# A minibinder on a tick lipocalin

The starting design was an 81-residue helical minibinder that lay against a lipocalin from Rhipicephalinae ticks, mainly through its helices 2 and 4.

Target sequence: MLKEAYATLICAVLASICDATVTFETYNVSRFMNTTSPIWTYISTDPHVYYKCKVDTVEEITETYVYFNRTYEDTKSAQVTEQLEGTFEKGNSSVMRVGDRGLVREYVEDLLFSSSDYRCGVFAVKYPGTTEWYDLRFKGTNGTGRPQDTCLEYFGSKKGVRHFIYGAECKTPK

Starting design: RLRELMRRARESKRPLTPDERYDALEKAAKYPDAISEDTLAALYILYLERGGDPDAFDDVETPEELVEALFEYFFERARAQ

Structure prediction before any mutation:
């Protein structure tokens, strides 16, 4: 038999070969969230753009959920913190459903692309009844970090009015 | 005018430094509809450095359309990594 039969078997078992001509849509959002590093939003197409320094800090993560805090500064430089829970969707590794802890998950964050080391990625954020927006997020280290080029390349292909969220003035919340 | 920008970038064909590449990508990703000629030229030079066909965009009429086409090229290569 021909190479076709082995490729079919590998797709049935490992999936990676039969996806060779398709985008790798199944980035792993739990792997992205599995970090002690702050996760900054660098650029966003969020139409509600009157904030800056949006950062997620993970408190607890398991195979099924993540507890994280999302902090940002509003237009008056007042700090806002949301205590969030993401539930990892079984059978779709790129998707987590997000909401206030202990409440119904109101919206979806979908990891569309990640660098190979999972230190930056592009998320689609979708609330029910709205047009989704895109965040370029990255794991910062000392206030001067920036996402790898590959995430800028991916983000540049997405439509929407873009806003710079991160800058050198942004500080990890304590 | 766009063809002239691409022609001049092709003829000058000096390599971008890593900082120049990042700056062009960042500005183009942030401001595709208000991109400066210098940034667009740098982005096109990056395209050529990555093996892009210099004649692929003869039909492109606006700077924003060129930015979109260049990011589509970069997107495909980013996924190949």
């Amino acid at each position: 038999m021909l190479k076709e039969a082995y490729a079919t078997l590998i797709c049935a078992v490992l999936a990676s070969i039969c996806d060779a001509t398709v985008t790798f849509e199944t980035y792993n959002v739990s792997r992205f969230m599995n970090t002690t590093s702050p996760i900054w939003t660098y650029i966003s197409t969020d139409p509600h753009v009157y904030y800056k320094c949006k950062v997620d800090t993970v408190e607890e993560i398991t195979e099924t959920y993540v507890y994280f805090n999302r902090t940002y500064e509003d237009t008056k430089s007042a700090q806002v913190t949301e205590q969030l829970e993401g539930t990892f969707e079984k059978g779709n590794s790129s998707v987590m459903r997000v909401g206030d802890r202990g409440l119904v998950r109101e919206y979806v964050e979908d990891l569309l692309f990640s660098s190979s080391d999972y230190r930056c990625g592009v998320f689609a954020v979708k609330y029910p009844g709205t047009t989704e927006w895109y965040d370029l997020r990255f794991k910062g280290t000392n206030g001067t970090g920036r996402p790898q080029d590959t995430c800028l390349e991916y983000f540049g292909s997405k439509k929407g009015v873009r806003h710079f969220i991160y800058g050198a003035e942004c500080k990890t919340p304590k | 005018r766009l063809r002239e920008l691409m022609r001049r970038a092709r003829e000058s064909k000096r390599p971008l430094t890593p900082d120049e590449r990042y700056d062009a990508l960042e500005k183009a990703a942030k401001y595709p509809d208000a991109i400066s000629e210098d940034t667009l030229a740098a982005l096109y030079i990056l395209y050529l450095e990555r093996g892009g066909d210099p004649d692929a965009f003869d039909d492109v009429e606006t700077p924003e359309e060129l930015v979109e086409a260049l990011f589509e090229y970069f997107f495909e290569r980013a996924r190949a990594q």

Both binder helices met the target helix spanning D149 to S157. Helix 2 also reached target Y42 and the loops bearing R146 and R162, while binder R50, on helix 3, paired with target E153. All structures and outcomes described here were computed, and none was measured.

## L25F

By the model's reckoning, the L25F mutant was a weaker binder than the starting design. L25, on helix 2, had rested against target L152 and E153. The mutant could not be placed with confidence, but a rigid ring may fit poorly against this helix.

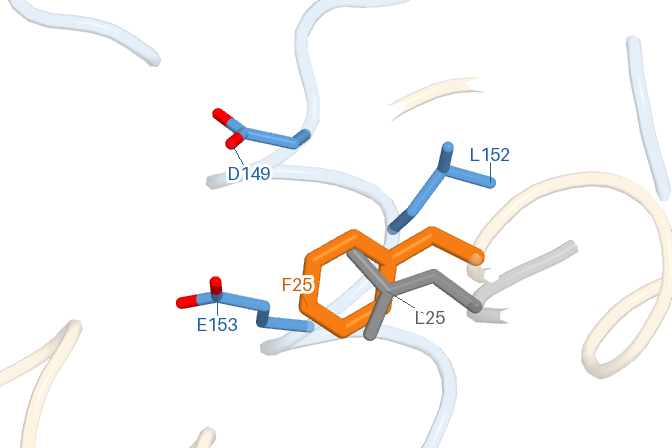
L25F near target D149, L152 and E153, with the old side chain gray, the new one orange and target residues blue. Here and below, any dashes link polar atoms that lie close in one sampled model; only those that persist from model to model count as bonds in the text.

## Y22V

In the model's view, Y22V was a loss for binding. On helix 2, the tyrosine had touched target R146, D149 and L152 and hydrogen-bonded to the backbone of P147. No reliable pose emerged; valine was probably too short to span those residues.

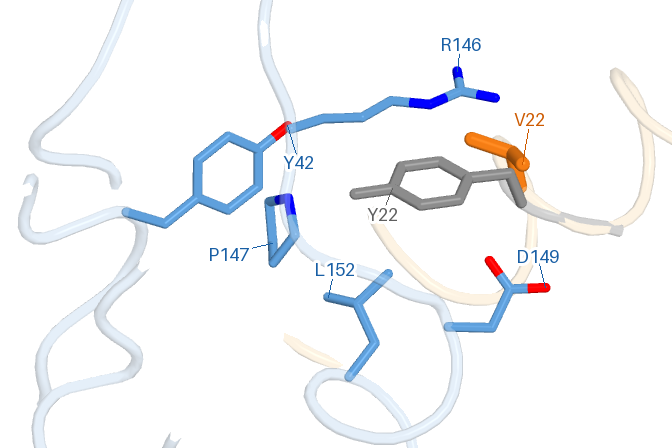
Y22V, laid onto the earlier pose, near target Y42, R146, P147, D149 and L152.

## Y22V and K30E

With Y22V and K30E together, predicted binding went down. K30, on helix 2, had lain along target R162, H163 and F164. The pose was again uncertain, and since Y22V was unfavorable alone, the glutamate's effect could not be separated.

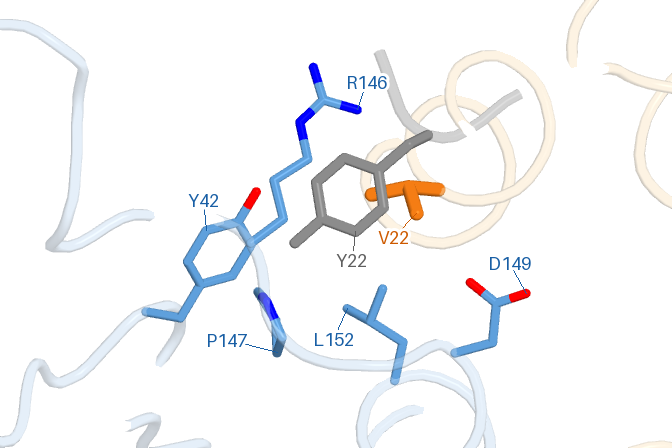
Y22V near target Y42, R146, P147, D149 and L152.

## K30Q

Predicted affinity decreased following K30Q, leaving the starting design as the current lead. No dependable pose was found. Glutamine's shorter hydrocarbon stretch may have offered target R162, H163 and F164 less nonpolar surface than lysine did.

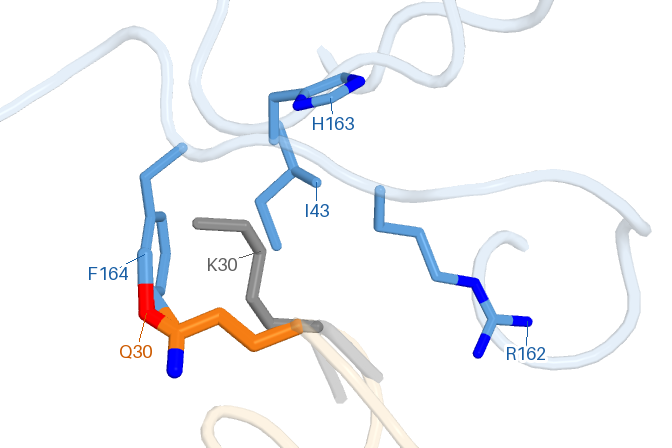
K30Q near target I43, R162, H163 and F164.

## K30I and F74L

The K30I, F74L mutant showed greatly improved predicted binding and became the current lead. I30 kept the lysine's partners and added target I43, while L74, on helix 4, touched target E153 as phenylalanine had. A hydrophobic side chain plausibly suited I43 and F164, but neither substitution could be credited alone.

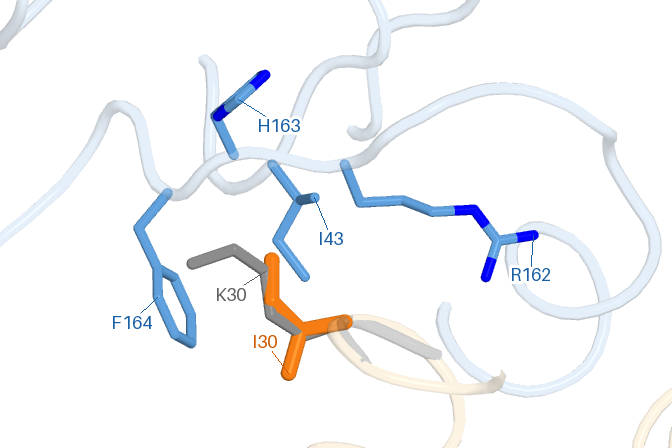
K30I near target I43, R162, H163 and F164.

## A29S

Incorporating A29S was predicted to reduce affinity sharply. A29, on helix 2, had hydrogen-bonded through its backbone to target R162. The mutant's placement was uncertain; a hydroxyl may be costly to bury here, and serine also favors helices less than alanine does.

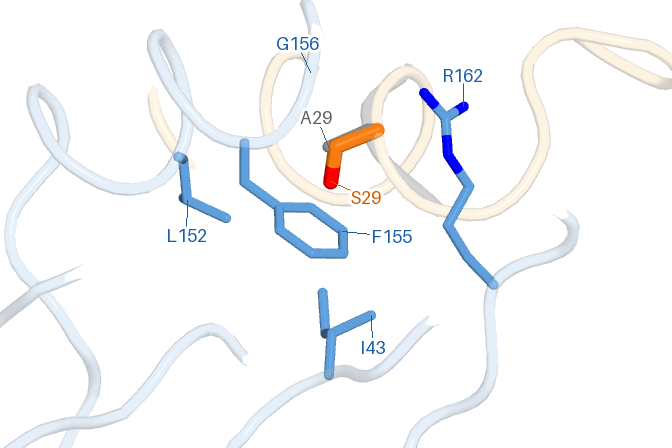
A29S near target I43, L152, F155, G156 and R162.

## A29I

The model rated the A29I mutant a far stronger binder, and it became the current lead. Isoleucine kept the backbone hydrogen bond and nestled against target L152, F155, G156 and R162, apparently filling a largely nonpolar hollow that alanine had left empty.

Elsewhere, binder R21 gained a salt bridge to target D149, and binder A78 and R79 reached target Y154 and F24, respectively. Binder P32 left target R162, and binder F71 left target E153.

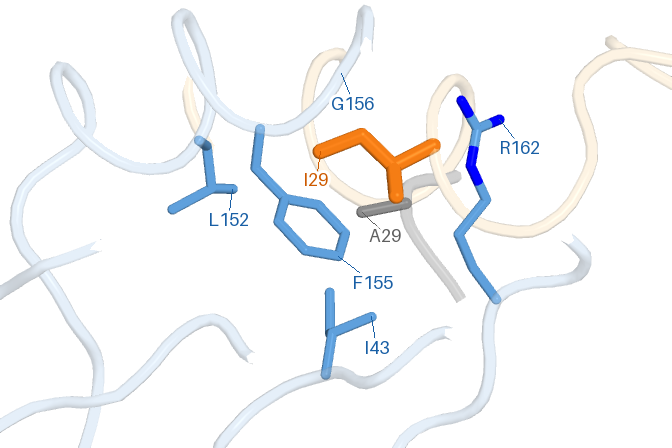
A29I near target I43, L152, F155, G156 and R162.

## D19E

D19E made little difference to computed binding and was not kept. Either acid at this helix 2 position formed a salt bridge with target R146, suggesting that exact length mattered little.

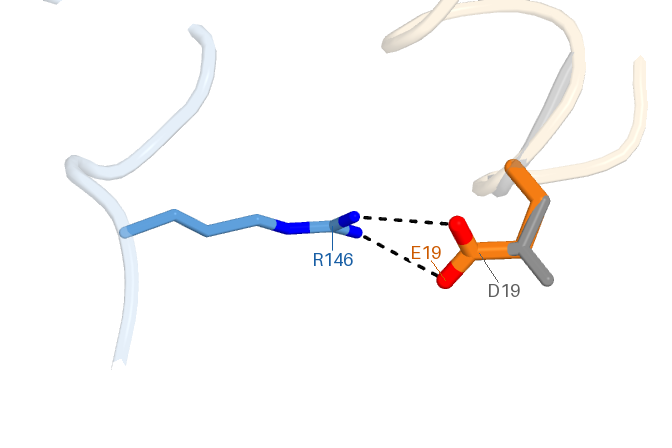
D19E near target R146.

## A69F

With A69F, predicted binding fell. Neither side chain at this helix 4 position touched the target consistently, so the contacts did not explain the loss.

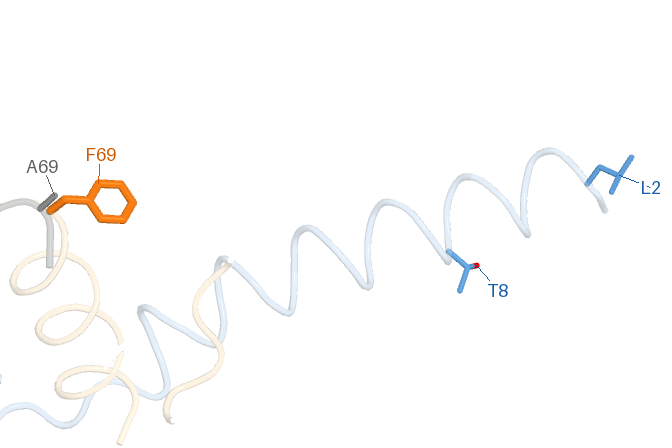
A69F near target L2 and T8.

## R50Q

Relative to the current lead, modelled affinity was roughly maintained following R50Q. The salt bridge to target E153 dwindled to a glancing contact, and binder Y22 and I30 lost packing against target P147 and H163, respectively. The bridge therefore seemed dispensable, although the lead retained R50.

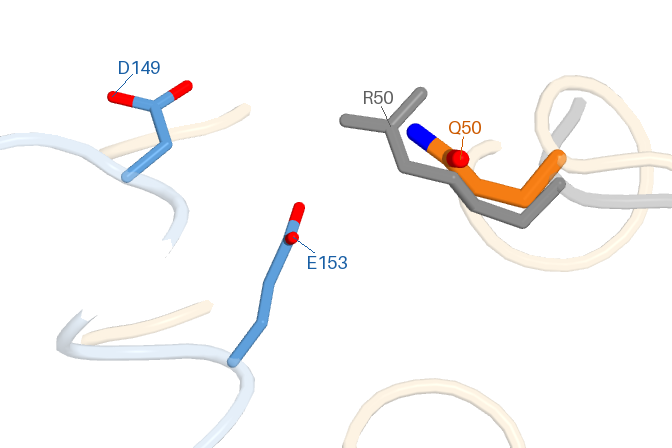
R50Q near target D149 and E153.

## A56I and F71K

The A56I, F71K mutant showed greatly reduced predicted binding. Loop position 56 made no lasting target contact before or after. On helix 4, F71 had covered target G156, whereas lysine found no steady partner.

The binder shifted: its Y22 hydrogen-bonded to target Y42 instead of P147, its L74 left target E153, and its F75 slid from target Y154 to E153 and G156. Losing a flat ring over glycine was a plausible cause, though A56I may have contributed.

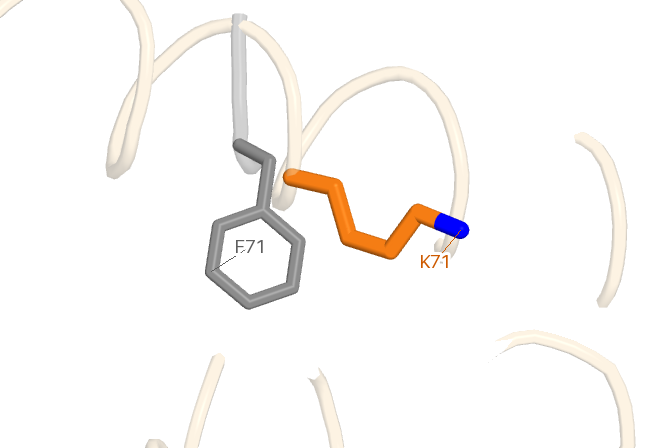
F71K, with the old binder laid onto the new pose and no target residue close enough to draw.

## L74K

Incorporating L74K was expected to reduce affinity. Leucine had packed against target E153, but lysine made no stable contact despite its complementary charge. Binder F71 reached E153 instead, and binder A78 lost target F113 and Y154. Nonpolar packing appeared more useful here than a possible ion pair.

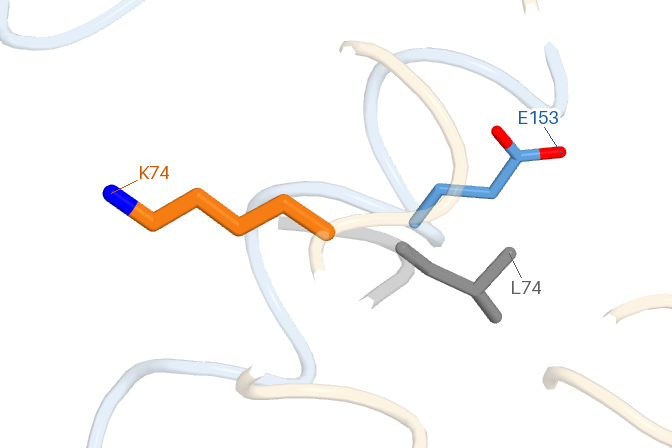
L74K near target E153.

## Y22F

By the model's reckoning, the Y22F mutant was a stronger binder, and it became the current lead. The ring stayed against target R146, P147 and L152, gave up D149 and the hydrogen bond to P147, and met target Y42, against which binder E26 no longer packed. The hydroxyl may not have repaid the cost of shedding its water.

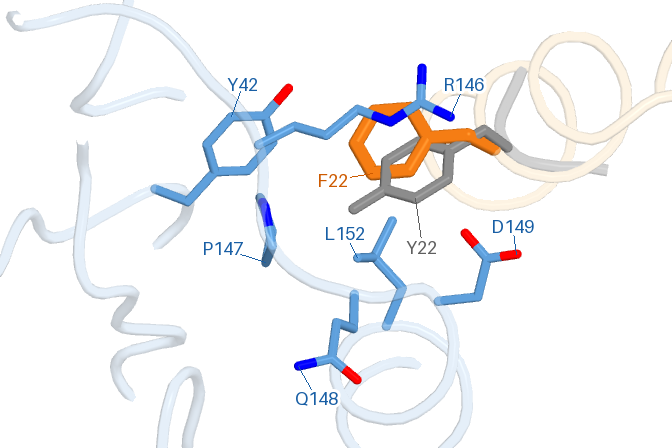
Y22F near target Y42, R146, P147, Q148, D149 and L152.

## L25F and F75T

In the model's view, L25F with F75T was a large loss for binding. F25 kept target L152 and E153 but lost D149. On helix 4, T75 touched target G156 and S157, abandoning the Y154 contact that phenylalanine had made. Binder R79 also left Y154, and binder L74 left E153. Lost aromatic packing probably hurt, but L25F had already been unfavorable alone, so the shares were unclear.

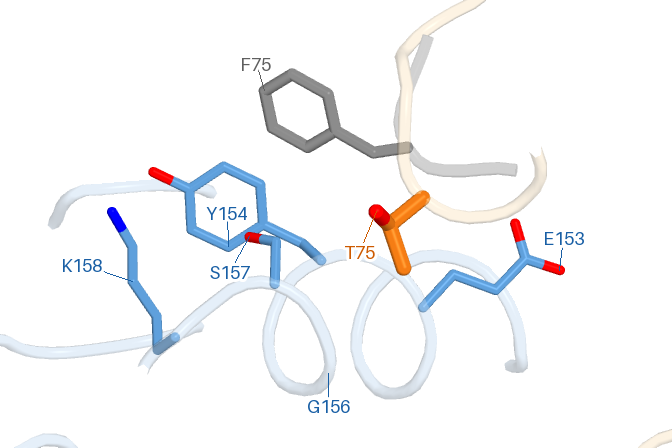
F75T near target E153, Y154, G156, S157 and K158.

## F22H

With F22H, predicted binding stayed about level, and the lead was unchanged. Histidine still touched target R146 and L152, lost P147, and hydrogen-bonded to Y42 and D149, while binder E26 packed against Y42 again. Polar contacts seemingly offset the lost packing.

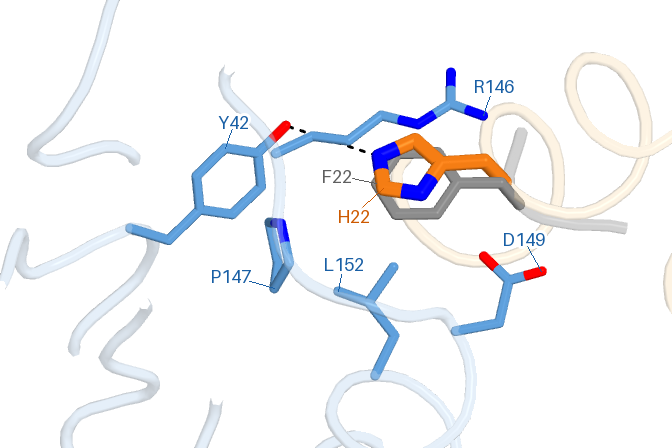
F22H near target Y42, R146, P147, D149 and L152.

## F22L

Computed affinity was also about the same following F22L, which was not adopted. Leucine kept target R146 and added D149 but lost Y42, P147 and L152. Binder D23 and E26 formed salt bridges to R146, and E26 packed against Y42, perhaps compensating. A ring was evidently not essential.

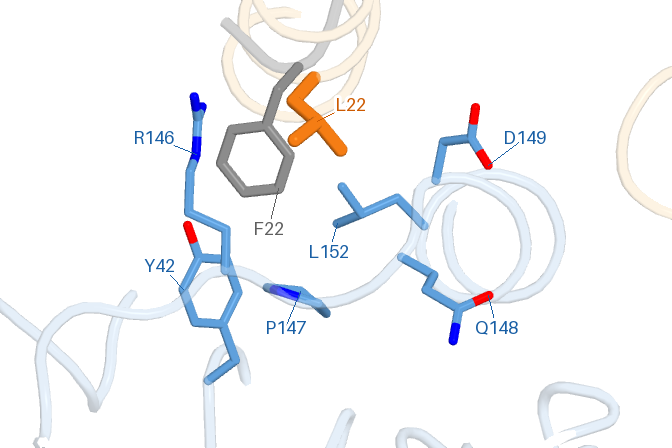
F22L near target Y42, R146, P147, Q148, D149 and L152.

## I30L

The I30L mutant showed essentially unchanged predicted binding, so isoleucine stayed. Leucine touched the same target residues, I43, R162 and F164, plus H163. The patch appeared to accept either aliphatic shape.

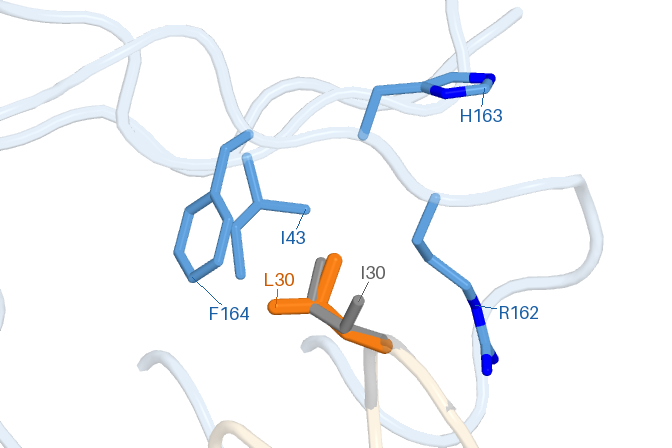
I30L near target I43, R162, H163 and F164.

## F75Y

Incorporating F75Y was predicted to leave affinity much as it was, and phenylalanine was retained. Both rings lay against target Y154 and S157, and the added hydroxyl found no new partner.

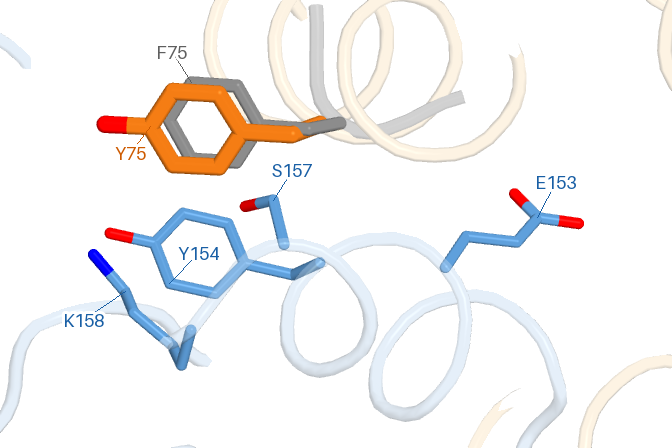
F75Y near target E153, Y154, S157 and K158.

## The final design

The best design carried Y22F, A29I, K30I and F74L. It was predicted to bind far better than the starting design, with a confidently modelled interface.

Final design: RLRELMRRARESKRPLTPDERFDALEKAIIYPDAISEDTLAALYILYLERGGDPDAFDDVETPEELVEALFEYLFERARAQ

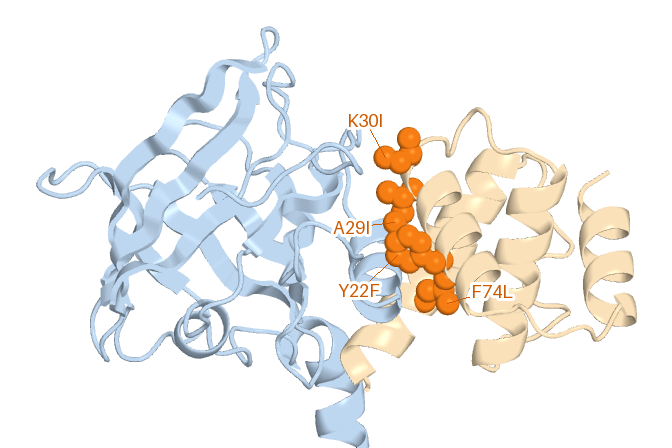
The final complex, with the target pale blue, the binder pale orange and the side chains that differ from the start as orange spheres.

## What this target wants

The predictions favored nonpolar packing along the target's D149 to S157 helix and the residues beside it. The clearest single gain came from isoleucine at binder position 29, against target L152, F155, G156 and R162. Position 30 suited isoleucine or leucine against target I43 and F164, and position 25 preferred leucine to phenylalanine. At position 22, phenylalanine surpassed tyrosine, and histidine or leucine served about as well as phenylalanine.

On binder helix 4, the favored arrangement had phenylalanine at 71 over target G156, leucine at 74 against target E153, and phenylalanine or tyrosine at 75 against target Y154. Charged contacts were more forgiving: either acid served at binder position 19, and the R50 salt bridge could be spared.

The predictions argued against valine at binder position 22, serine at 29, glutamine at 30, phenylalanine at 69 and lysine at 74. Lysine at 71 and threonine at 75 were also suspect, although each was tried only alongside another substitution.